# Fitting a minibinder to a helix-turn-helix transcriptional regulator

The surface this binder covers on its target, a helix-turn-helix transcriptional regulator, centres on a helix with exposed hydrophobic side chains. Lysines lie toward one end, while an aspartate and an adjoining loop mark the other.

Target sequence: MELDVNEFVKRLEICCKEQGLTRTTWAKKIGFPESTIRNWLRNGNMPSAEIVYNFAQYFGVPMEYLLTGEETKLDDIDFVMLLKFKKLSAEQKKMIIAATDSLLKIKD

Starting binder, 93 residues: SPLTPEEQQAGYEAIARYYRERKGVDVDVEEFLKRDVSSLSDQEQVLYADLLLDLKLYREAKGDPAGARATRRQLRGGFPDLEAAVQAAAAAQ

In silico complex, binder last:
């Protein structure tokens, strides 16, 4: 299990660009001098789990995304479908399940 | 790259036109999406989620992936209990 600090910093930069921040601006806002980040890259050292957690909280992303690049595999369409399904009555859910079974060609 | 103000407004207007013409729903997309999700009815929450899906697709099509990710965060952040459940299910695999 070996994490890649270069990929970690690349993902931080992606998050920064989403918010319109430069490297110097986000480093200052999060409370880390740019020199500390440069030292991580130079030495190949990941920051502590606490530091990663704080970045994740600041950017609104999972720690797992920053560390590994893994994102949840549920796409946004499926997320909205789950949202809608949870609002249905039990009878309506049964109707949707039956329609889904038909589309998947599940036969008796 | 970030959308110009003109492109952002065009996206809101195109989505609003689609909902008026195809769904019979009259909505100011930009203003509606500023509302607190906790104040929305179930039907309004469905509209909120649908509008964010459309806005995300518009931003992707216009070459604004950062804007699309921000839109995704707004969608997931509006329904934090569901997002937490999805993440917990993914972690169990």
């Amino acid at each position: 299990m070996e994490l890649d600090v270069n990929e970690f910093v690349k993902r931080l930069e992606i998050c920064c660009k989403e918010q319109g921040l430069t490297r110097t601006t986000w480093a200052k806002k999060i409370g880390f001098p740019e020199s500390t980040i440069r030292n991580w890259l130079r030495n190949g050292n990941m920051p502590s789990a606490e530091i990663v957690y704080n970045f994740a909280q600041y950017f609104g992303v999972p720690m797992e995304y920053l560390l590994t690049g893994e994102e949840t595999k549920l796409d946004d369409i499926d997320f909205v479908m789950l949202l809608k399904f949870k609002k249905l009555s039990a009878e309506q859910k049964k109707m949707i399940i039956a329609a889904t079974d038909s589309l998947l060609k599940i036969k008796d | 790259s970030p959308l110009t103000p003109e492109e952002q407004q065009a996206g809101y207007e195109a989505i609003a036109r689609y909902y008026r013409e195809r769904k019979g729903v009259d909505v100011d997309v930009e203003e509606f999406l500023k509302r607190d999700v906790s104040s929305l009815s179930d039907q309004e929450q469905v509209l909120y989620a649908d509008l964010l899906l459309d806005l995300k697709l518009y931003r992707e099509a216009k070459g604004d992936p950062a804007g699309a990710r921000a839109t995704r965060r707004q969608l997931r952040g509006g329904f934090p209990d569901l997002e937490a459940a999805v993440q917990a299910a993914a972690a169990a695999q």

Every structure here, and every gain, loss or tie, is computed rather than measured. Each variant is built on and compared with the baseline, the best design so far. All changes are in the binder, and target residues are identified as such.

## 1. Arg72Ser/Arg76Gln

Both arginines, in binder helix 4, form salt bridges with target Asp76. Arg72 also hydrogen-bonds to target Thr72, while Arg76 meets the target's Phe79 and Leu74 backbone. Could you tell me whether Arg72Ser/Arg76Gln improves affinity?

Prediction: Yes, computed affinity improves, and this becomes the baseline.

Both new residues hydrogen-bond to target Asp76, and Gln76 keeps the arginine's other contacts. The binder also gains packing against target Glu18, Gln19 and Val61, suggesting that shorter side chains let helix 4 settle closer.

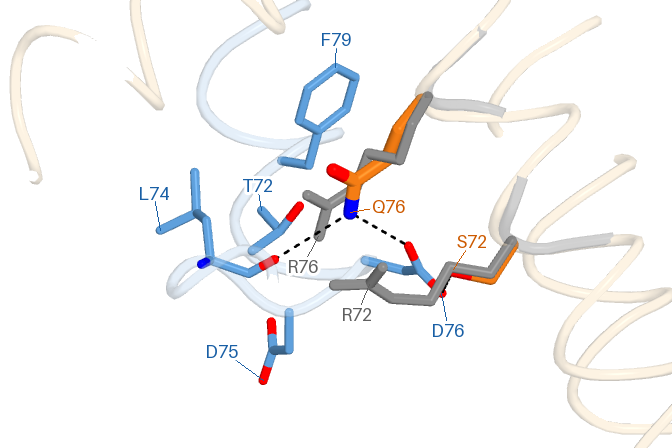
Arg72Ser/Arg76Gln, with the old binder overlaid on the new pose, shows old side chains in gray, new ones in orange, and target Thr72, Leu74, Asp76 and Phe79 in blue. Dashes in these pictures mark polar contacts in a single prediction; the discussion ignores those that don't recur across predictions.

## 2. Asp42Trp/Gln74Arg/Gln87Glu

Binder Asp42 forms a salt bridge with target Lys87, Gln74 has no stable partner, and Gln87 grazes target Thr72. If we introduce Asp42Trp/Gln74Arg/Gln87Glu, should we expect improvement?

Prediction: Yes, improvement is expected, and all three changes carry forward.

Trp42 lies against target Lys87, while Arg74 only skims the surface. Glu87 meets target Lys73 and Glu64, so attraction to the lysine may outweigh repulsion from the glutamate. Binder Arg69 also pairs with target Glu71. No single change can take the credit.

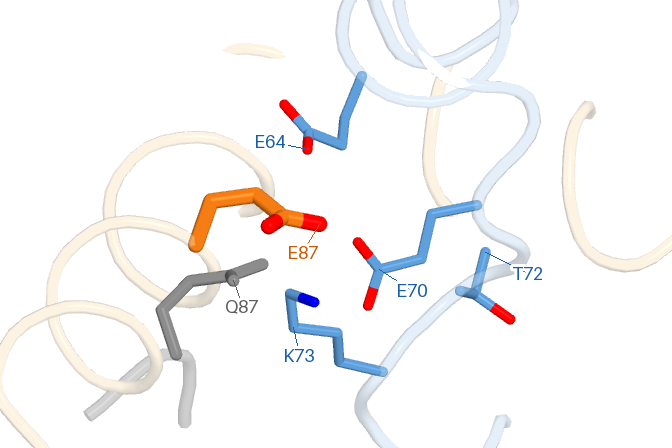
Gln87Glu is shown beside target Glu64, Thr72 and Lys73.

## 3. Gly78Ser/Glu83Asn

Binder Gly78 brushes target Gly60, and Glu83, in helix 5, rests on target Pro62 and Phe79. Following Gly78Ser/Glu83Asn, how does binding compare with the baseline?

Prediction: The variant binds better in the model and becomes the baseline.

Ser78 remains peripheral, and Asn83 keeps only target Pro62. The contacts do not explain the gain, though removing a negative charge near an acidic part of the target may help.

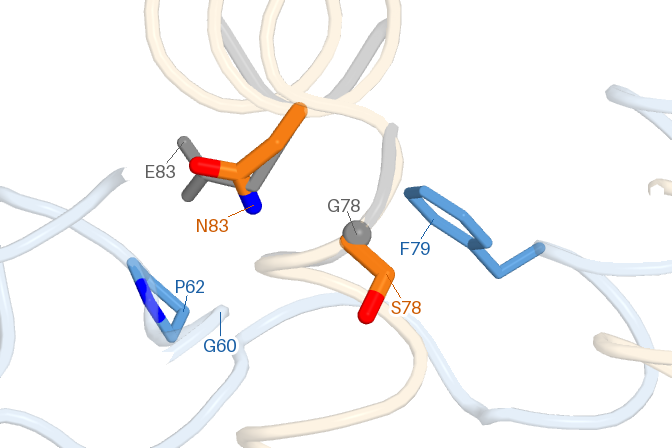
Gly78Ser/Glu83Asn appears with target Gly60, Pro62 and Phe79.

## 4. Gln8Glu/Glu87Gln

Binder Gln8, in helix 1, makes no lasting target contact. Glu87 sits against target Glu64 and now forms a salt bridge with target Lys73. Where does Gln8Glu/Glu87Gln land relative to the baseline?

Prediction: Below it, so neither change is kept.

Gln87 touches both neighbours but lacks the salt bridge, and Asn83 leaves target Pro62. The lost charge pair may contribute, although an indirect effect of Glu8, which also has no partner, cannot be excluded.

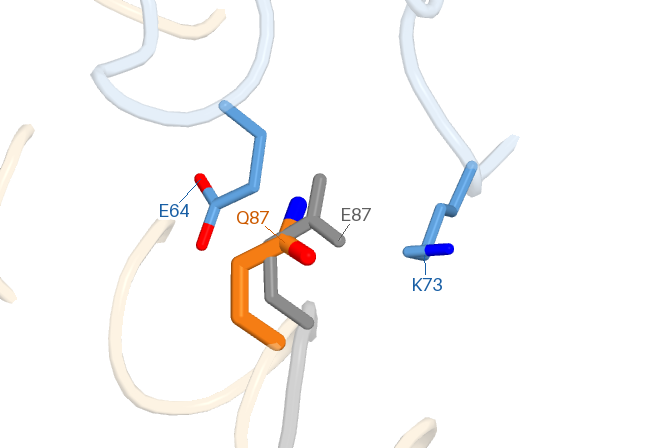
Glu87Gln is drawn with target Glu64 and Lys73.

## 5. Gly77Glu/Asn83Glu

Binder Gly77, in helix 4, lightly touches target Gly60, Val61 and Pro62, and Asn83 rests on that proline. What does Gly77Glu/Asn83Glu do to affinity?

Prediction: It sharply lowers modelled affinity, and the baseline stays.

The variant cannot be placed reliably on the target, so its contacts are unknown. Glutamate may not fit where glycine approaches the loop, and both changes add negative charge near an acidic surface.

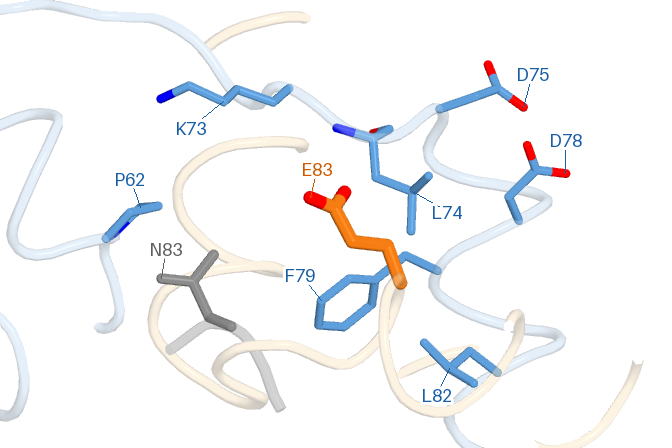
Asn83Glu, overlaid on the baseline pose, is shown near target Pro62, Leu74 and Phe79.

## 6. Glu87Gln/Ala90Leu

In binder helix 5, Glu87 pairs with target Lys73 beside target Glu64, and Ala90 touches the same lysine. Could you tell me whether Glu87Gln/Ala90Leu improves affinity?

Prediction: No, computed affinity is about steady, and the baseline is retained.

Gln87 touches only target Glu64, Leu90 lies against target Lys73, and Asn83 trades target Pro62 for Phe79 and a hydrogen bond to Glu64. These contacts may offset the missing salt bridge.

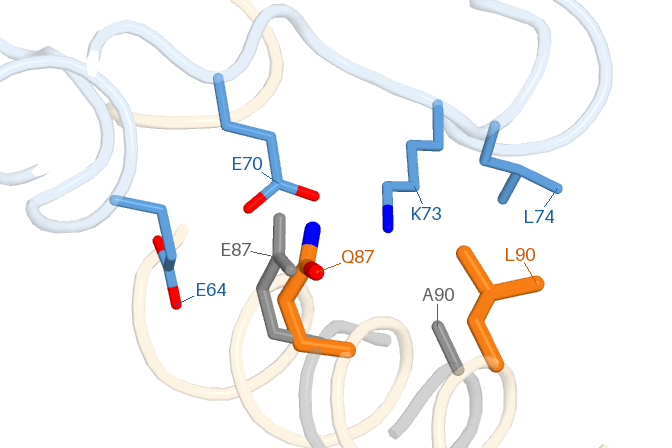
Glu87Gln/Ala90Leu appears beside target Glu64, Lys73 and Leu74.

## 7. Leu53Phe/Arg69Ser

Binder Leu53, in helix 3, nestles against target Asp76, Ile77 and Val80, while Arg69 forms a salt bridge with target Glu71. If we introduce Leu53Phe/Arg69Ser, should the binder improve?

Prediction: No, expect a large decline, and both changes are dropped.

Phe53 loses target Val80, Ser69 has no stable partner, and binder Glu87 loses its salt bridge. A poorly fitting ring, the missing arginine charge, or both could be responsible.

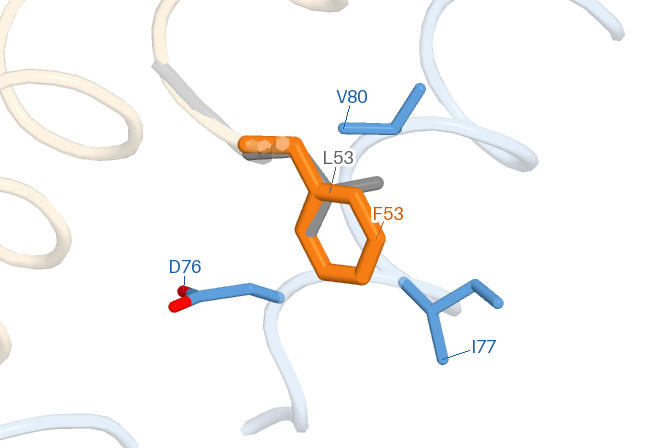
Leu53Phe is shown against target Asp76, Ile77 and Val80.

## 8. Ala70Ser/Arg74Glu/Glu87Ile

Binder Ala70 rests on target Glu18, Arg74 grazes target Gly60, and Glu87 meets target Glu64 and Lys73. Following Ala70Ser/Arg74Glu/Glu87Ile, how does binding compare with the baseline?

Prediction: The variant is expected to bind far worse and is set aside.

Ser70 hardly reaches target Glu18, and neither Glu74 nor Ile87 holds a contact. The likely costs are thinner packing, the lost salt bridge to target Lys73, and a charge reversal on a helix that faces acidic residues.

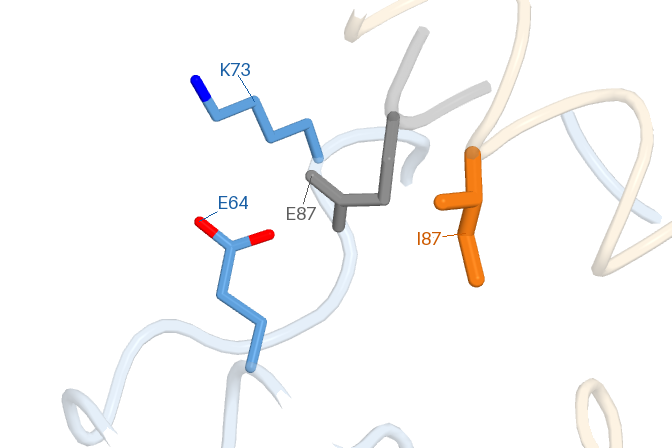
Glu87Ile is drawn alongside target Glu64 and Lys73.

## 9. Leu53Met/Arg73Ser

Binder Leu53 contacts target Asp76, Ile77 and Val80. Arg73 forms salt bridges with target Glu18 and Glu71 and lies against target Pro62 and Tyr65. Where does Leu53Met/Arg73Ser land relative to the baseline?

Prediction: Far below it, so the baseline stands.

No trustworthy bound arrangement emerges. Serine has neither the reach nor the charge to link those glutamates, which is a plausible cause, but methionine's effect cannot be separated out.

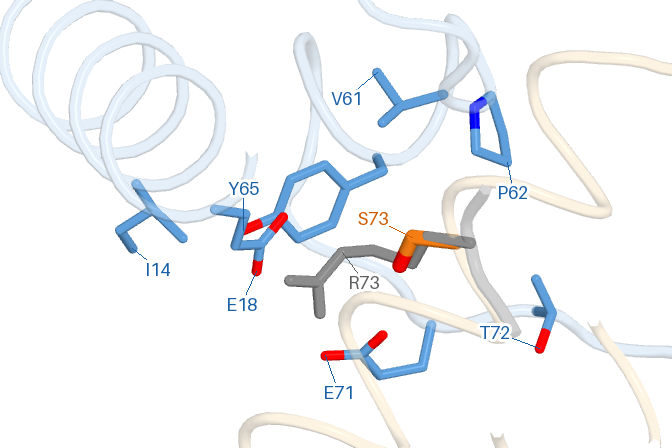
Arg73Ser, superimposed on the baseline pose, appears among target Glu18, Pro62, Tyr65 and Glu71.

## 10. Leu53Phe/Leu75Lys

Binder Leu53 and Leu75 converge from different helices on target Asp76 and Val80, with Leu53 also reaching target Ile77. What does Leu53Phe/Leu75Lys do to affinity?

Prediction: It greatly lowers expected affinity, and the variant is discarded.

How this variant would sit is uncertain. Lysine may bring a charge against hydrophobic target Val80. Phe53 has now appeared in two steep declines, although never alone.

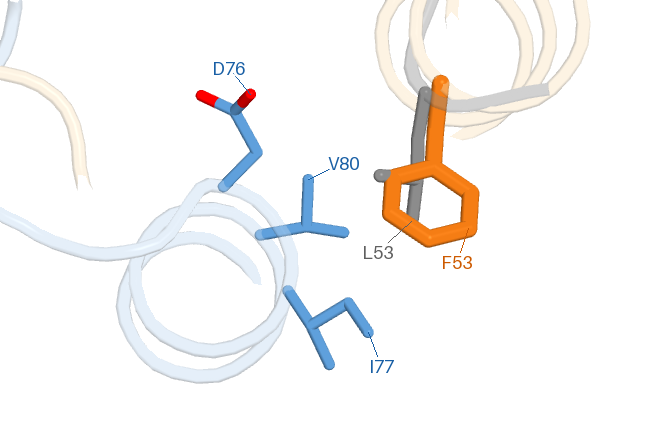
Leu53Phe is laid onto the baseline pose beside target Asp76, Ile77 and Val80.

## 11. Asn83Glu/Glu87Gln

Binder Asn83 touches target Pro62, while Glu87 lies against target Glu64 and pairs with target Lys73. Could you say whether Asn83Glu/Glu87Gln improves affinity?

Prediction: No, computed affinity drops steeply, and neither change is kept.

Glu83 touches target Pro62 and Phe79, while Gln87 loses target Lys73. Because variant 6 tolerates Gln87, suspicion falls on Glu83 or the combination. An acid at 83 may be costly to shield from water beside these nonpolar rings.

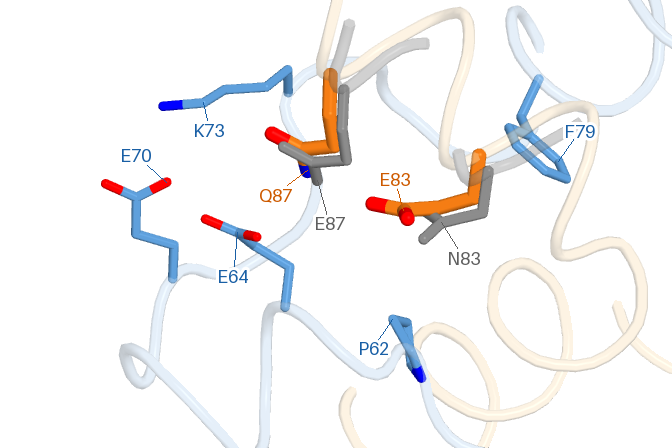
Asn83Glu/Glu87Gln is shown with target Pro62, Glu64, Lys73 and Phe79.

## 12. Val46Gln/Gln76Val

Binder Val46 leans on target Lys84. Gln76 touches target Thr72 and Phe79 and hydrogen-bonds to the target's Asp76 and Leu74 backbone. If we introduce Val46Gln/Gln76Val, should we expect improvement?

Prediction: No, expect a large decline, leaving the baseline in place.

Gln46 only grazes target Lys84. Val76 fits against target Pro62, Thr72 and Phe79, but its side chain cannot hydrogen-bond. Extra packing by binder Trp42 and Leu75 apparently fails to make up for these losses.

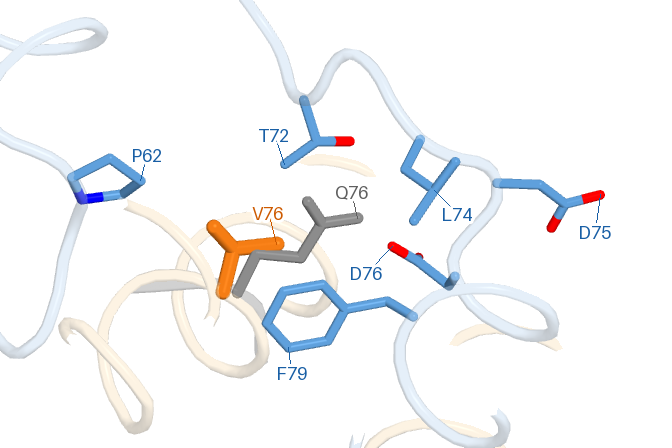
Gln76Val appears among target Pro62, Thr72, Leu74, Asp76 and Phe79.

## 13. Ser72Arg/Gly77Gln

Binder Ser72 hydrogen-bonds to target Thr72 and Asp76, and Gly77 skims the target loop from Gly60 to Pro62. Following Ser72Arg/Gly77Gln, how does binding compare with the baseline?

Prediction: Modelled binding is far worse, and the variant is dropped.

The complex is too uncertain for its contacts to be read. Both changes lengthen small residues on helix 4, which may hold it away from the target.

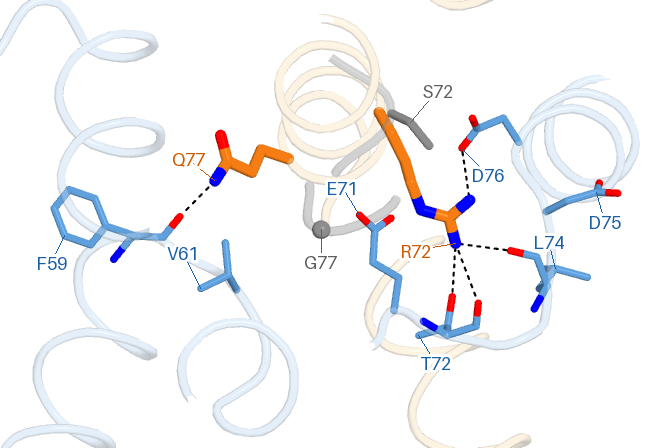
Ser72Arg/Gly77Gln is drawn with target Val61, Glu71, Thr72 and Asp76.

## 14. Trp42Tyr/Ser72Tyr/Gln76Met

Binder Trp42 rests on target Lys87, while Ser72 and Gln76 between them hydrogen-bond to target Thr72, Leu74 and Asp76. Where does Trp42Tyr/Ser72Tyr/Gln76Met land relative to the baseline?

Prediction: Far below it, and nothing carries forward.

The model finds no dependable placement. Tyrosine may crowd the space that serine occupies, and methionine lacks glutamine's hydrogen-bonding amide. The part played by Tyr42 is unknown.

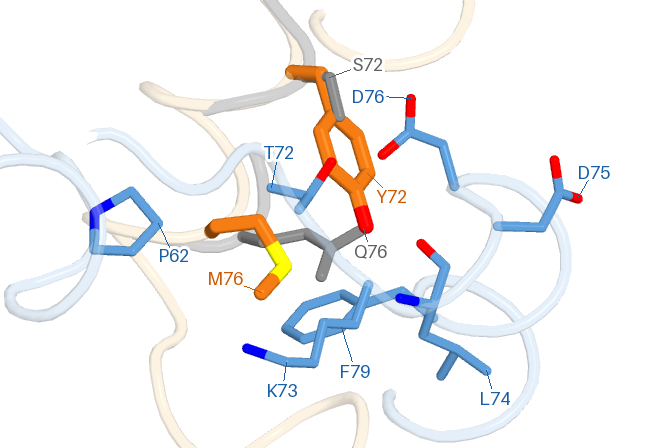
Ser72Tyr/Gln76Met is overlaid on the baseline pose near target Thr72, Leu74, Asp76 and Phe79.

## 15. Arg69Lys/Ala70Leu/Gly77Arg

Binder Arg69 pairs with target Glu71, Ala70 touches target Glu18, and Gly77 brushes the loop around target Val61. What does Arg69Lys/Ala70Leu/Gly77Arg do to affinity?

Prediction: It severely lowers computed affinity, so the baseline holds.

The binding geometry is unresolved. Acidic, neutral and basic replacements for Gly77 have all accompanied this result, which suggests a size limit, though each comes with other changes.

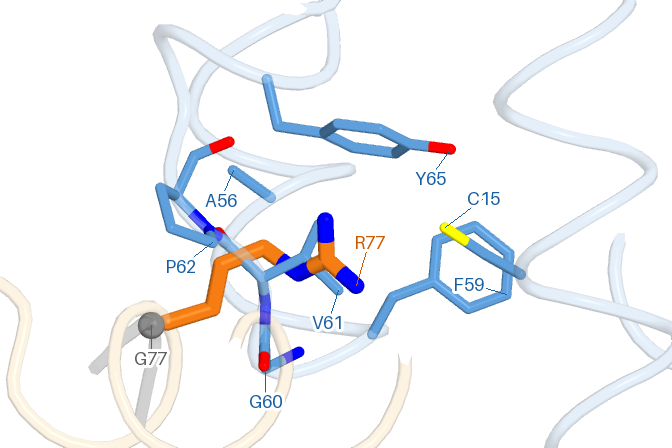
Gly77Arg, placed on the baseline pose, is shown with target Gly60, Val61, Pro62 and Tyr65.

## 16. Phe79Leu/Asn83Met

The binder's Phe79, in a loop, meets the target's Phe79 and Leu83, while binder Asn83 touches target Pro62. Could you tell me whether Phe79Leu/Asn83Met improves affinity?

Prediction: No, expected affinity falls a long way, and both changes are rejected.

Leu79 keeps only target Phe79, and Met83 reaches target Leu83. Binder Leu82 loses the target's Phe79, Leu82 and Lys86, suggesting that these hydrophobic replacements disturb the fit of the whole cluster.

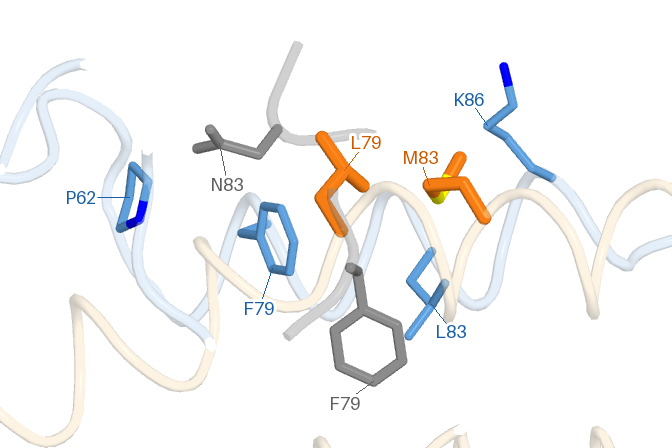
Phe79Leu/Asn83Met appears beside target Pro62, Phe79, Leu83 and Lys86.

## 17. Trp42Asp/Lys56Arg

In binder helix 3, Trp42 lies against target Lys87, and Lys56 makes both a packing contact and a salt bridge with target Asp76. If we introduce Trp42Asp/Lys56Arg, should the binder improve?

Prediction: No, expect no meaningful difference, and the baseline is kept.

Arg56 preserves the salt bridge. Asp42 pairs with target Lys87, which binder Gln45 and Val46 also contact again. These interactions may substitute for tryptophan's packing.

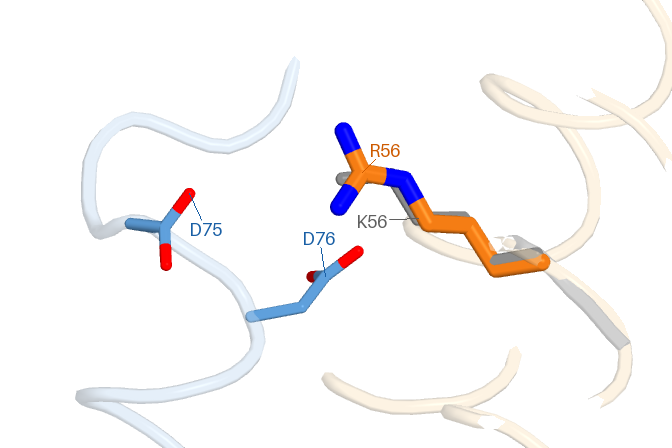
Lys56Arg is shown near target Asp75 and Asp76.

## What this target wants from a binder

The best design is variant 3, which carries Asp42Trp/Arg72Ser/Gln74Arg/Arg76Gln/Gly78Ser/Glu83Asn/Gln87Glu. It is predicted to bind far better than the starting design, with a confidently modelled interface.

Final sequence: SPLTPEEQQAGYEAIARYYRERKGVDVDVEEFLKRDVSSLSWQEQVLYADLLLDLKLYREAKGDPAGARATSRRLQGSFPDLNAAVEAAAAAQ

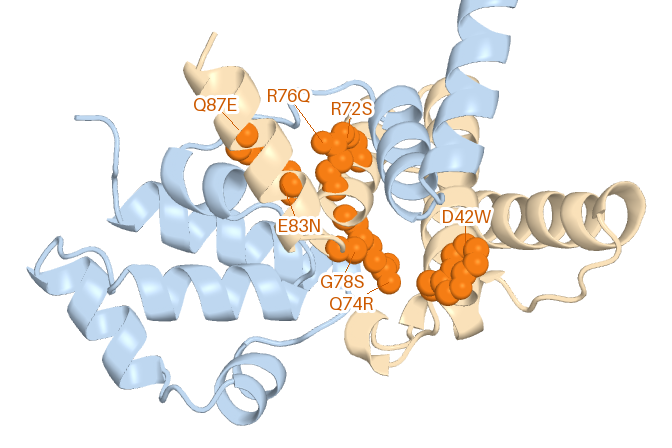
The final complex shows the target in pale blue and the binder in pale orange, with side chains that differ from the start as orange spheres.

Every variant combines changes, so preferences at single positions remain inferences. The predictions favor a closely fitted hydrophobic cluster: binder Leu53 and Leu75 over target Val80, and binder Phe79, Leu82 and Val86 around target Phe79.

Along helix 4, they favor small residues at 70 and 77, with Ser72 and Gln76 supplying hydrogen bonds to target Thr72, Leu74 and Asp76. Long, positive side chains suit binder positions 69 and 73, facing target Glu71 and Glu18, and position 56, facing target Asp76. Binder Val46 and Asp50 engage target Lys84.

In helix 5, neutral Asn83 is favored, along with Glu87 beside target Lys73, although Gln87 with Leu90 does about as well. Binder position 42 appears to accept either tryptophan or aspartate.

The predictions argue against bulk at binder positions 72 and 77, a nonpolar residue at 76, phenylalanine at 53, lysine at 75 and glutamate at 83. They also discourage cutting back Arg69, Arg73 or the binder's Phe79.